Designing a minibinder against an Enterococcus TseB-like protein

A methionine stood at the centre of the binding site, where a helical stretch of the target met a strand. The target was the cell wall elongation regulator TseB-like domain-containing protein from Enterococcus, and the binder was a 63-residue pair of helices joined by a loop. All structures and changes in binding were computed, and none was measured in the laboratory.

Target sequence: MLLSISALFSVTYFKATQPMKQAKKEATALAEKYGDVTQVDAFYRYTRNGTYYAIFGENKNDQSVIVLIPSSGKNVQVLNQSDGLSMQQAKAVVAKTAPKDTFERASLGMNEKQIVWEIVTKDESNQYHYYLVQFSDGKLVSEIS

Starting binder: SEEEFKEFFLKLLENNIKFVDEIQKWQKENNFGDEDQEKVEKIVGLFLAYQLHLVISFLKKVA

Structure prediction before any mutation:
Amino acid sequence: MLLSISALFSVTYFKATQPMKQAKKEATALAEKYGDVTQVDAFYRYTRNGTYYAIFGENKNDQSVIVLIPSSGKNVQVLNQSDGLSMQQAKAVVAKTAPKDTFERASLGMNEKQIVWEIVTKDESNQYHYYLVQFSDGKLVSEIS
Amino acid sequence: SEEEFKEFFLKLLENNIKFVDEIQKWQKENNFGDEDQEKVEKIVGLFLAYQLHLVISFLKKVA
Repeated sequence: MLLSISALFSVTYFKATQPMKQAKKEATALAEKYGDVTQVDAFYRYTRNGTYYAIFGENKNDQSVIVLIPSSGKNVQVLNQSDGLSMQQAKAVVAKTAPKDTFERASLGMNEKQIVWEIVTKDESNQYHYYLVQFSDGKLVSEIS
Repeated sequence: SEEEFKEFFLKLLENNIKFVDEIQKWQKENNFGDEDQEKVEKIVGLFLAYQLHLVISFLKKVA
């Protein structure tokens, strides 16, 4: 009785959390291999026109980099974190546009060959708003609902 | 009663399968980052806590 319930709960937890954990594990391996990343600071997944993974980390030369990985695994890009906005800076851009909204989540990815922060907020009516902020300069590209 | 446990367990199993399907679908359809991994783990924990409450209530009923 208790053993079967414990097994059910363990399997449920594993399966329910597996997609995010597996995605991060695979992206980390590619960032280690192609970006020389030795320490992972943050992970993001972005899927609108294709799937991209972003690993924020430190490489073997103590440089703060971003490894941007298309799901194909081809054409991995390595950028400096200083080339654009931090997640907090992108949140601040959106907070000026939607000061009454509550922050929900952030993701870094690619939109029409531009690196973008997607910032998701929830308004006072519990409706979700999706903002794209350019990584390089903080320009608000669009709102998607 | 073995039959009571079997019926209870099948209901738990069905609830867990539906929950896993729904939360995996969300993860496949949405953009996310590290903060969302923490949120998913918390939601899963809350779901399992509710399921544990149902188990405890069942055990008290049949004791």

The binder's helices lay along the target's N-terminal helix, while its loop ran beside the strand bearing target F43 and R45, near that methionine, target M20. Below, target residues are labelled as such, and all others are the binder's. Each design was made from the running best.

The first design carried N16A in the first helix, where the asparagine had touched target L8 and hydrogen-bonded to target T12. It was predicted to perform like the starting binder and was not kept. Alanine only grazed those residues, but F47 reached target T12, possibly offsetting the loss.

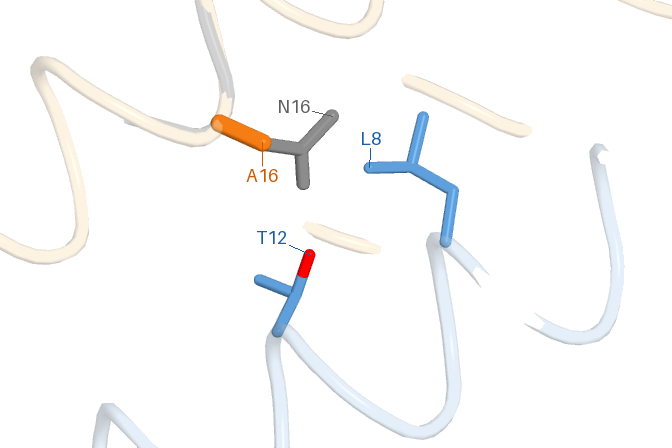
N16A beside target L8 and T12, with the old side chain gray, the new one orange and target residues blue. The close-ups each come from a single predicted structure, whose polar contacts are dashed; a bond that most other predictions lack is treated as absent in the text.

F5Y/N16F/Q24E replaced residues that had touched target M1 and I5, target L8 and T12, and target K15 and P19, respectively. The predicted effect was much weaker binding. F16 added target F9, but Y5 lost target I5, and E24 lost the hydrogen bond to the target K15 backbone. Any of the replacements could have been responsible.

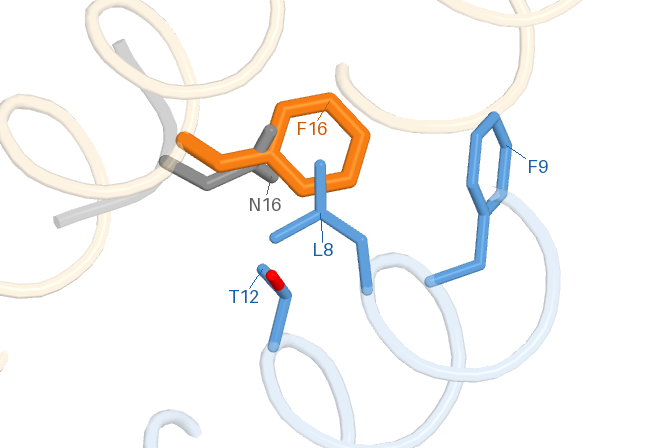
N16F with target L8, F9 and T12.

K28F altered a residue late in the first helix whose backbone bonded to target R45. The variant kept about the same predicted affinity and was set aside. The bond survived and the ring settled against target P19, a contact that apparently added little alone.

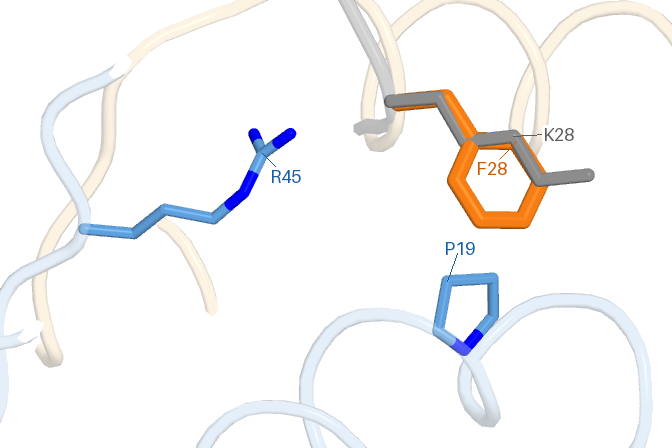
K28F with target P19 and R45.

K28F/N31G/V40I combined that replacement with changes at V40, which touched target M20, and loop residue N31, which contacted target Y46, T47, R105 and E118. With these installed, the design was predicted to be a superior binder and became the running best. F28 again met target P19, I40 stayed on target M20, and G31 made backbone bonds to target T47 and R105. Glycine may have eased the loop's turn, or isoleucine covered the methionine better, but neither was tested alone.

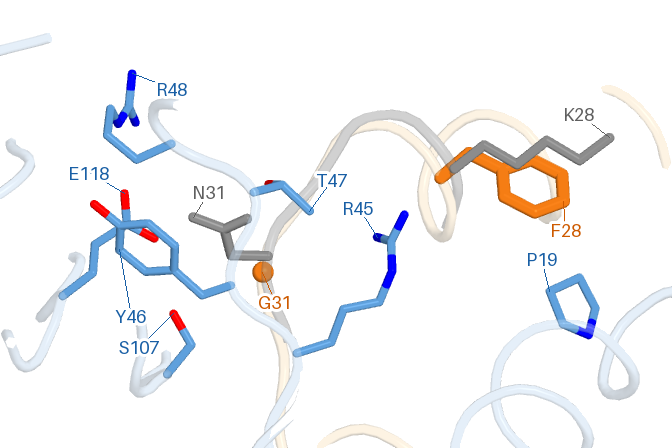
N31G and K28F with target P19, R45, Y46, T47 and E118.

In W26Y/G31N/G33N, the tryptophan had rested on target R105, G31 had bonded through its backbone, and G33 had skimmed target F43, Y44 and A106. Predicted affinity was left about as it was, and the running best stood. Y26 made no lasting contact, whereas N31 regained target Y46 and E118 and N33 engaged target Y44 and A106. Gains and losses may have cancelled.

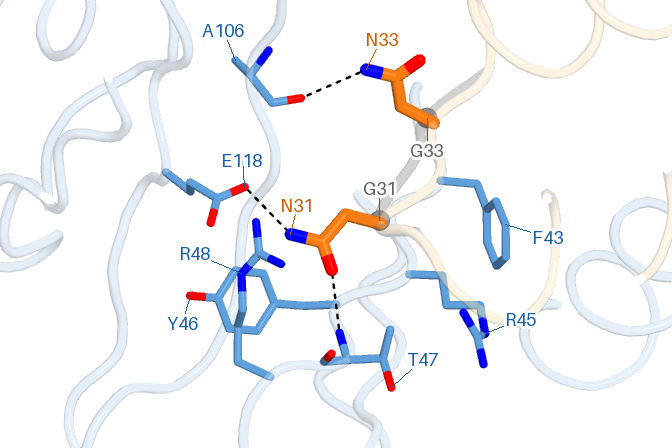
G31N and G33N with target F43, Y46, A106 and E118.

F28Q/F32M/G33N replaced G33 again, along with the ring on target P19 and the loop phenylalanine lying against target M20, F43 and R45. Its computed affinity came out far behind the running best. Q28 lost target P19, M32 lost target F43, and D34 lost its backbone pairing with target F43, although N33 touched target Y44. A flexible methionine may have braced the loop less well than a ring.

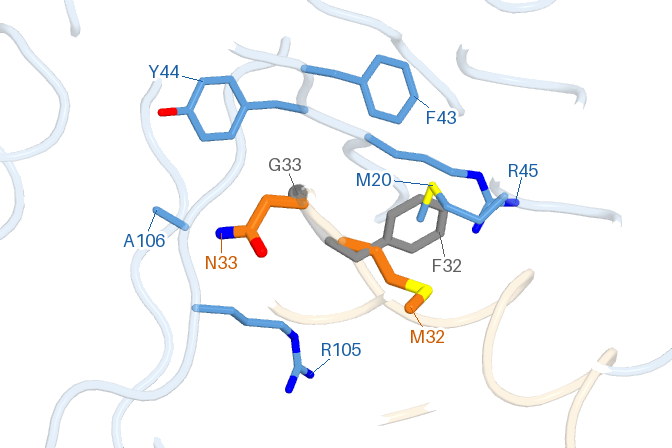
F32M and G33N with target M20, F43, Y44 and R45.

L48H changed a second-helix leucine that touched target F9, T12 and Y13. In the prediction, the design performed like the running best, and it was not retained. Histidine held only target F9 but hydrogen-bonded to its backbone, perhaps compensating for the reduced nonpolar contact.

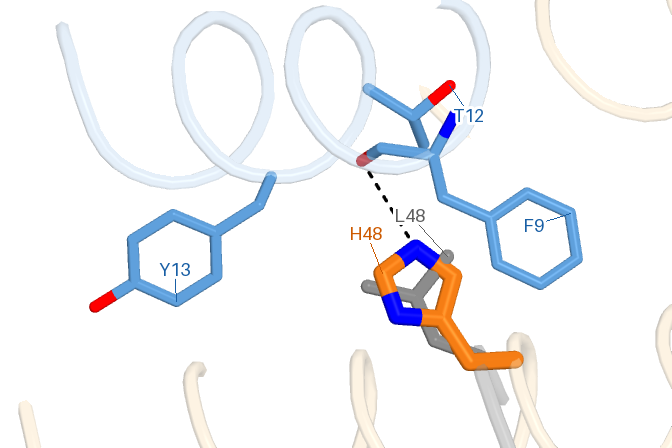
L48H with target F9, T12 and Y13.

N16A was then tried in the K28F/N31G/V40I background, where the asparagine touched target L8 and T12 without its earlier hydrogen bond. The expected effect was stronger binding, and the design became the running best. Alanine again made little contact, while F47 reached target T12 and the E29 backbone bonded to target T47. With no hydrogen bond left to lose, a small, helix-favoring residue plausibly suited this mostly nonpolar surface better.

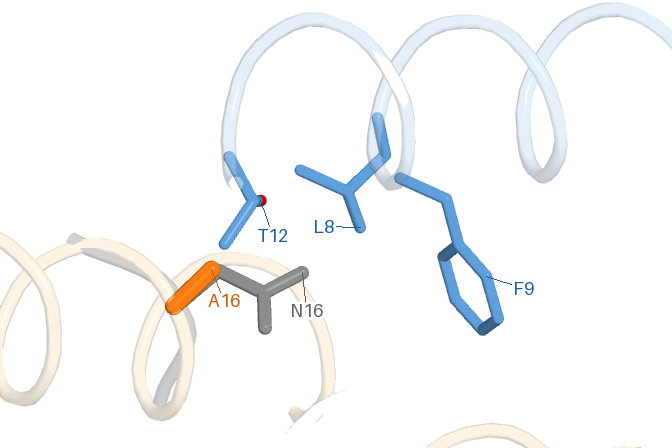
N16A with target L8, F9 and T12.

F5Y/E29Q/F32S altered the ring on target M1 and I5, the residue bonded to target T47, and the ring on target M20, F43 and R45. The variant lost much of its predicted affinity. S32 kept the backbone pairing with target R45 and touched target R105, but left target M20 and F43. Y5 lost target I5, and Q29 had no stable contact. Serine was probably too small and polar for the site, though the other replacements may have contributed.

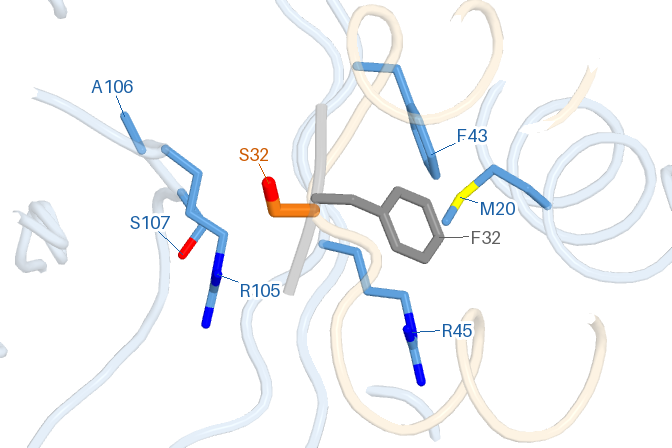
F32S with target M20, F43, R45 and R105.

L12F/L13R/F32I replaced the same loop ring and two leucines that only brushed target L8. With these installed, the design was modelled as a far inferior binder. F12 spread over target I5, L8 and F9, and R13 met target L8, but I32 lost target F43 and the backbone pairing with target R45. Added helix contacts seemingly could not make up for a loosened loop.

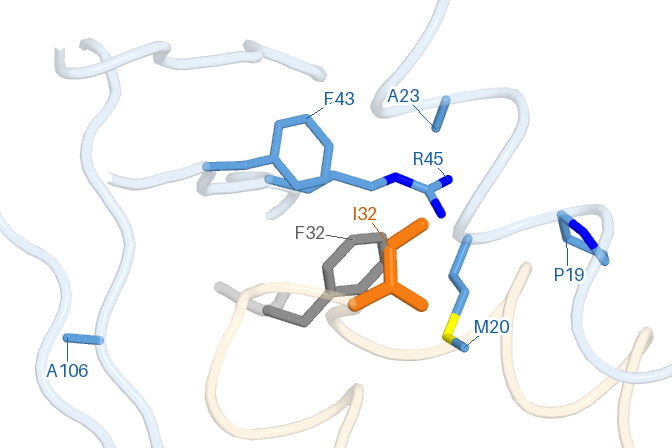
F32I with target M20, F43 and R45.

In L12V/W26S/L52F, the old residues had grazed target L8, rested on target R105 and touched target F9, respectively. Predicted affinity for the target weakened sharply. F52 added target I5, V12 remained peripheral and S26 lost contact, while Q24 and Q27 no longer lay against target P19. Tyrosine at position 26 had also lost target R105 without a net penalty, so the absence of a large ring, or crowding by F52, seemed a likelier cause.

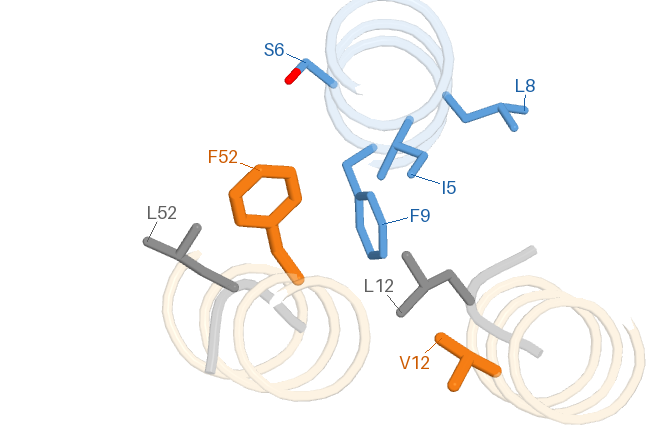
L52F and L12V with target I5, L8 and F9.

A16N/F28E/G31N replaced the alanine near target L8 and T12, the ring on target P19, and the glycine bonded to target T47 and R105. Set against the running best, its predicted affinity came out behind. Both asparagines recovered contacts, but E28 left target P19, F47 left target T12, and E29 lost its bond to target T47. Reversing N16A probably accounted for some of the decline.

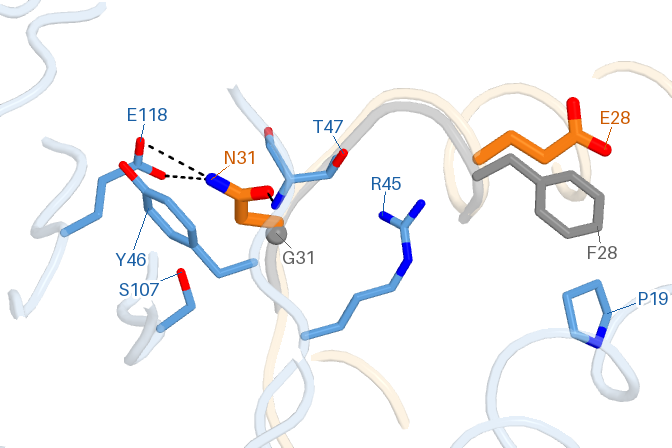
G31N and F28E with target P19, R45, Y46 and E118.

F5K/K11Y/G31N changed that glycine, the ring on target M1 and I5, and a lysine with no lasting target contact. The design was computed to underperform the running best. K5 lost target I5, Y11 stayed clear of the target, and N31 regained target Y46 and E118 as E29 lost its bond. Both F5Y designs had also lost the contact between position 5 and target I5, suggesting that it mattered.

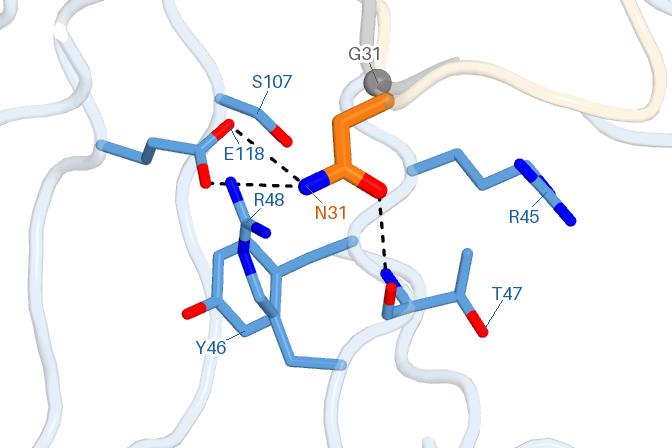
G31N with target Y46, T47 and E118.

N15E/F32Y/E38K replaced the ring on target M20, F43 and R45 and two residues off the interface. The predicted effect was stronger binding, and the design became the running best. Y32 preserved the phenylalanine's contacts, while E15 and K38 remained off the target. Elsewhere, L12 met target L8 and V20 met target A16, but E41 lost its salt bridge to target K21. The contacts did not clearly explain the gain.

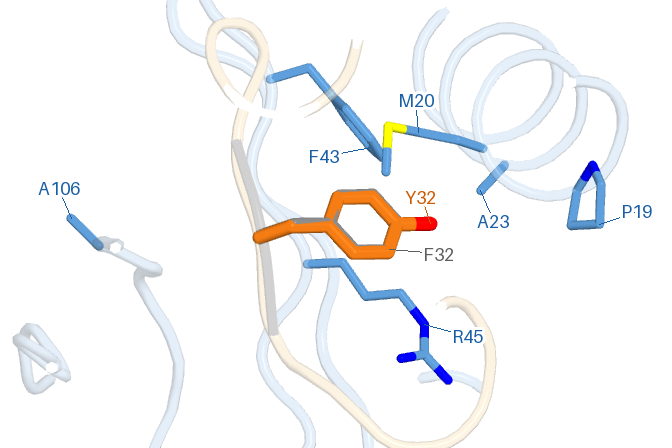
F32Y with target M20, F43 and R45.

L12W/Y32E/D36I altered the leucine on target L8, the tyrosine on target M20, F43 and R45, and the aspartate against target R105. The variant suffered a large loss of predicted affinity. It could not be placed reliably on the target, so its contacts were unknown. A carboxylate may have been ill suited to the largely nonpolar site the ring had filled.

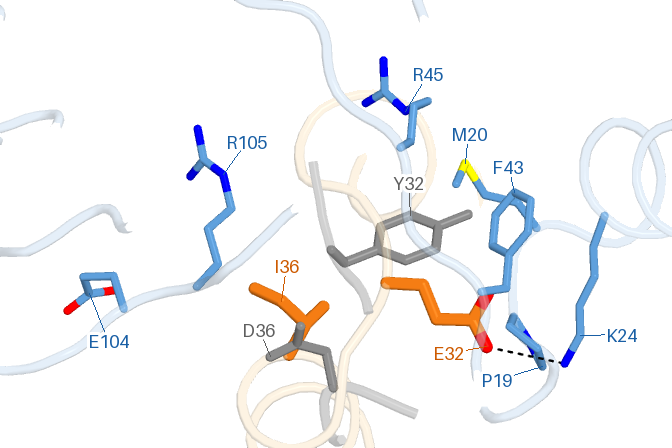
Y32E and D36I with target M20, F43, R45 and R105.

G31E/Y32D/L59Y replaced the same tyrosine, the glycine bonded to target R105, and a leucine that scarcely reached target M1. With these installed, the design was expected to be a much poorer binder. Again no dependable bound structure emerged. Both such designs had an acid at position 32, which implicated that change without isolating it.

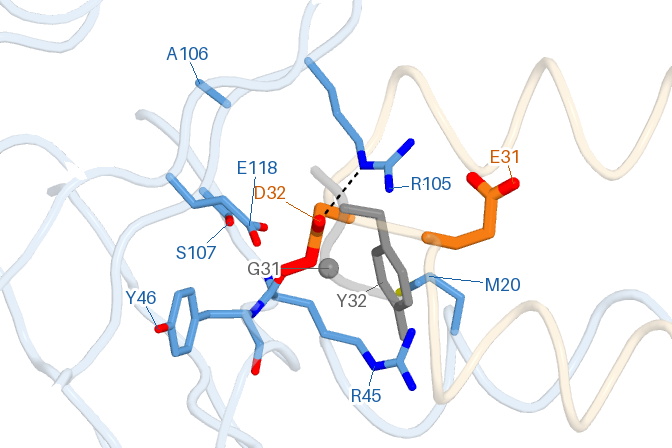
Y32D and G31E with target M20, R45, Y46 and R105.

The best design overall carried N15E/N16A/K28F/N31G/F32Y/E38K/V40I. It was predicted to bind far better than the start, with a confidently modelled interface.

Final binder: SEEEFKEFFLKLLEEAIKFVDEIQKWQFENGYGDEDQKKIEKIVGLFLAYQLHLVISFLKKVA

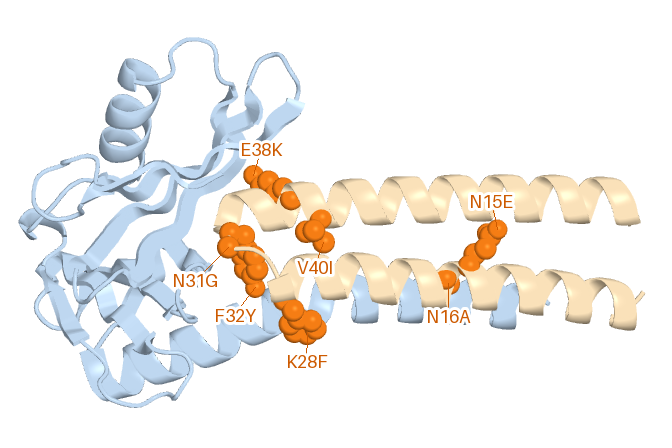
The final complex, with the target pale blue, the binder pale orange and side chains that differ from the start as orange spheres.

Above all, the predictions favored phenylalanine or tyrosine at binder position 32, lying on target M20, F43 and R45 with its backbone paired to the strand. Every design with methionine, isoleucine, serine or an acid there fared far worse, although each carried other replacements too. Nearby, the best design had glycine at 31, phenylalanine at 28 on target P19 and isoleucine at 40 on target M20, a set that helped as a group. Q27 bonded to the target backbone and D34 formed a salt bridge with target K24, but neither was varied.

Along the target helix, the predictions favored mostly nonpolar side chains, including phenylalanine at 5 against target I5 and, once K28F/N31G/V40I was present, alanine at 16. Position 48 accepted leucine or histidine. The changes to avoid were loss of the ring at 32, especially to an acid, and, on weaker evidence, tyrosine or lysine at 5 and serine at 26.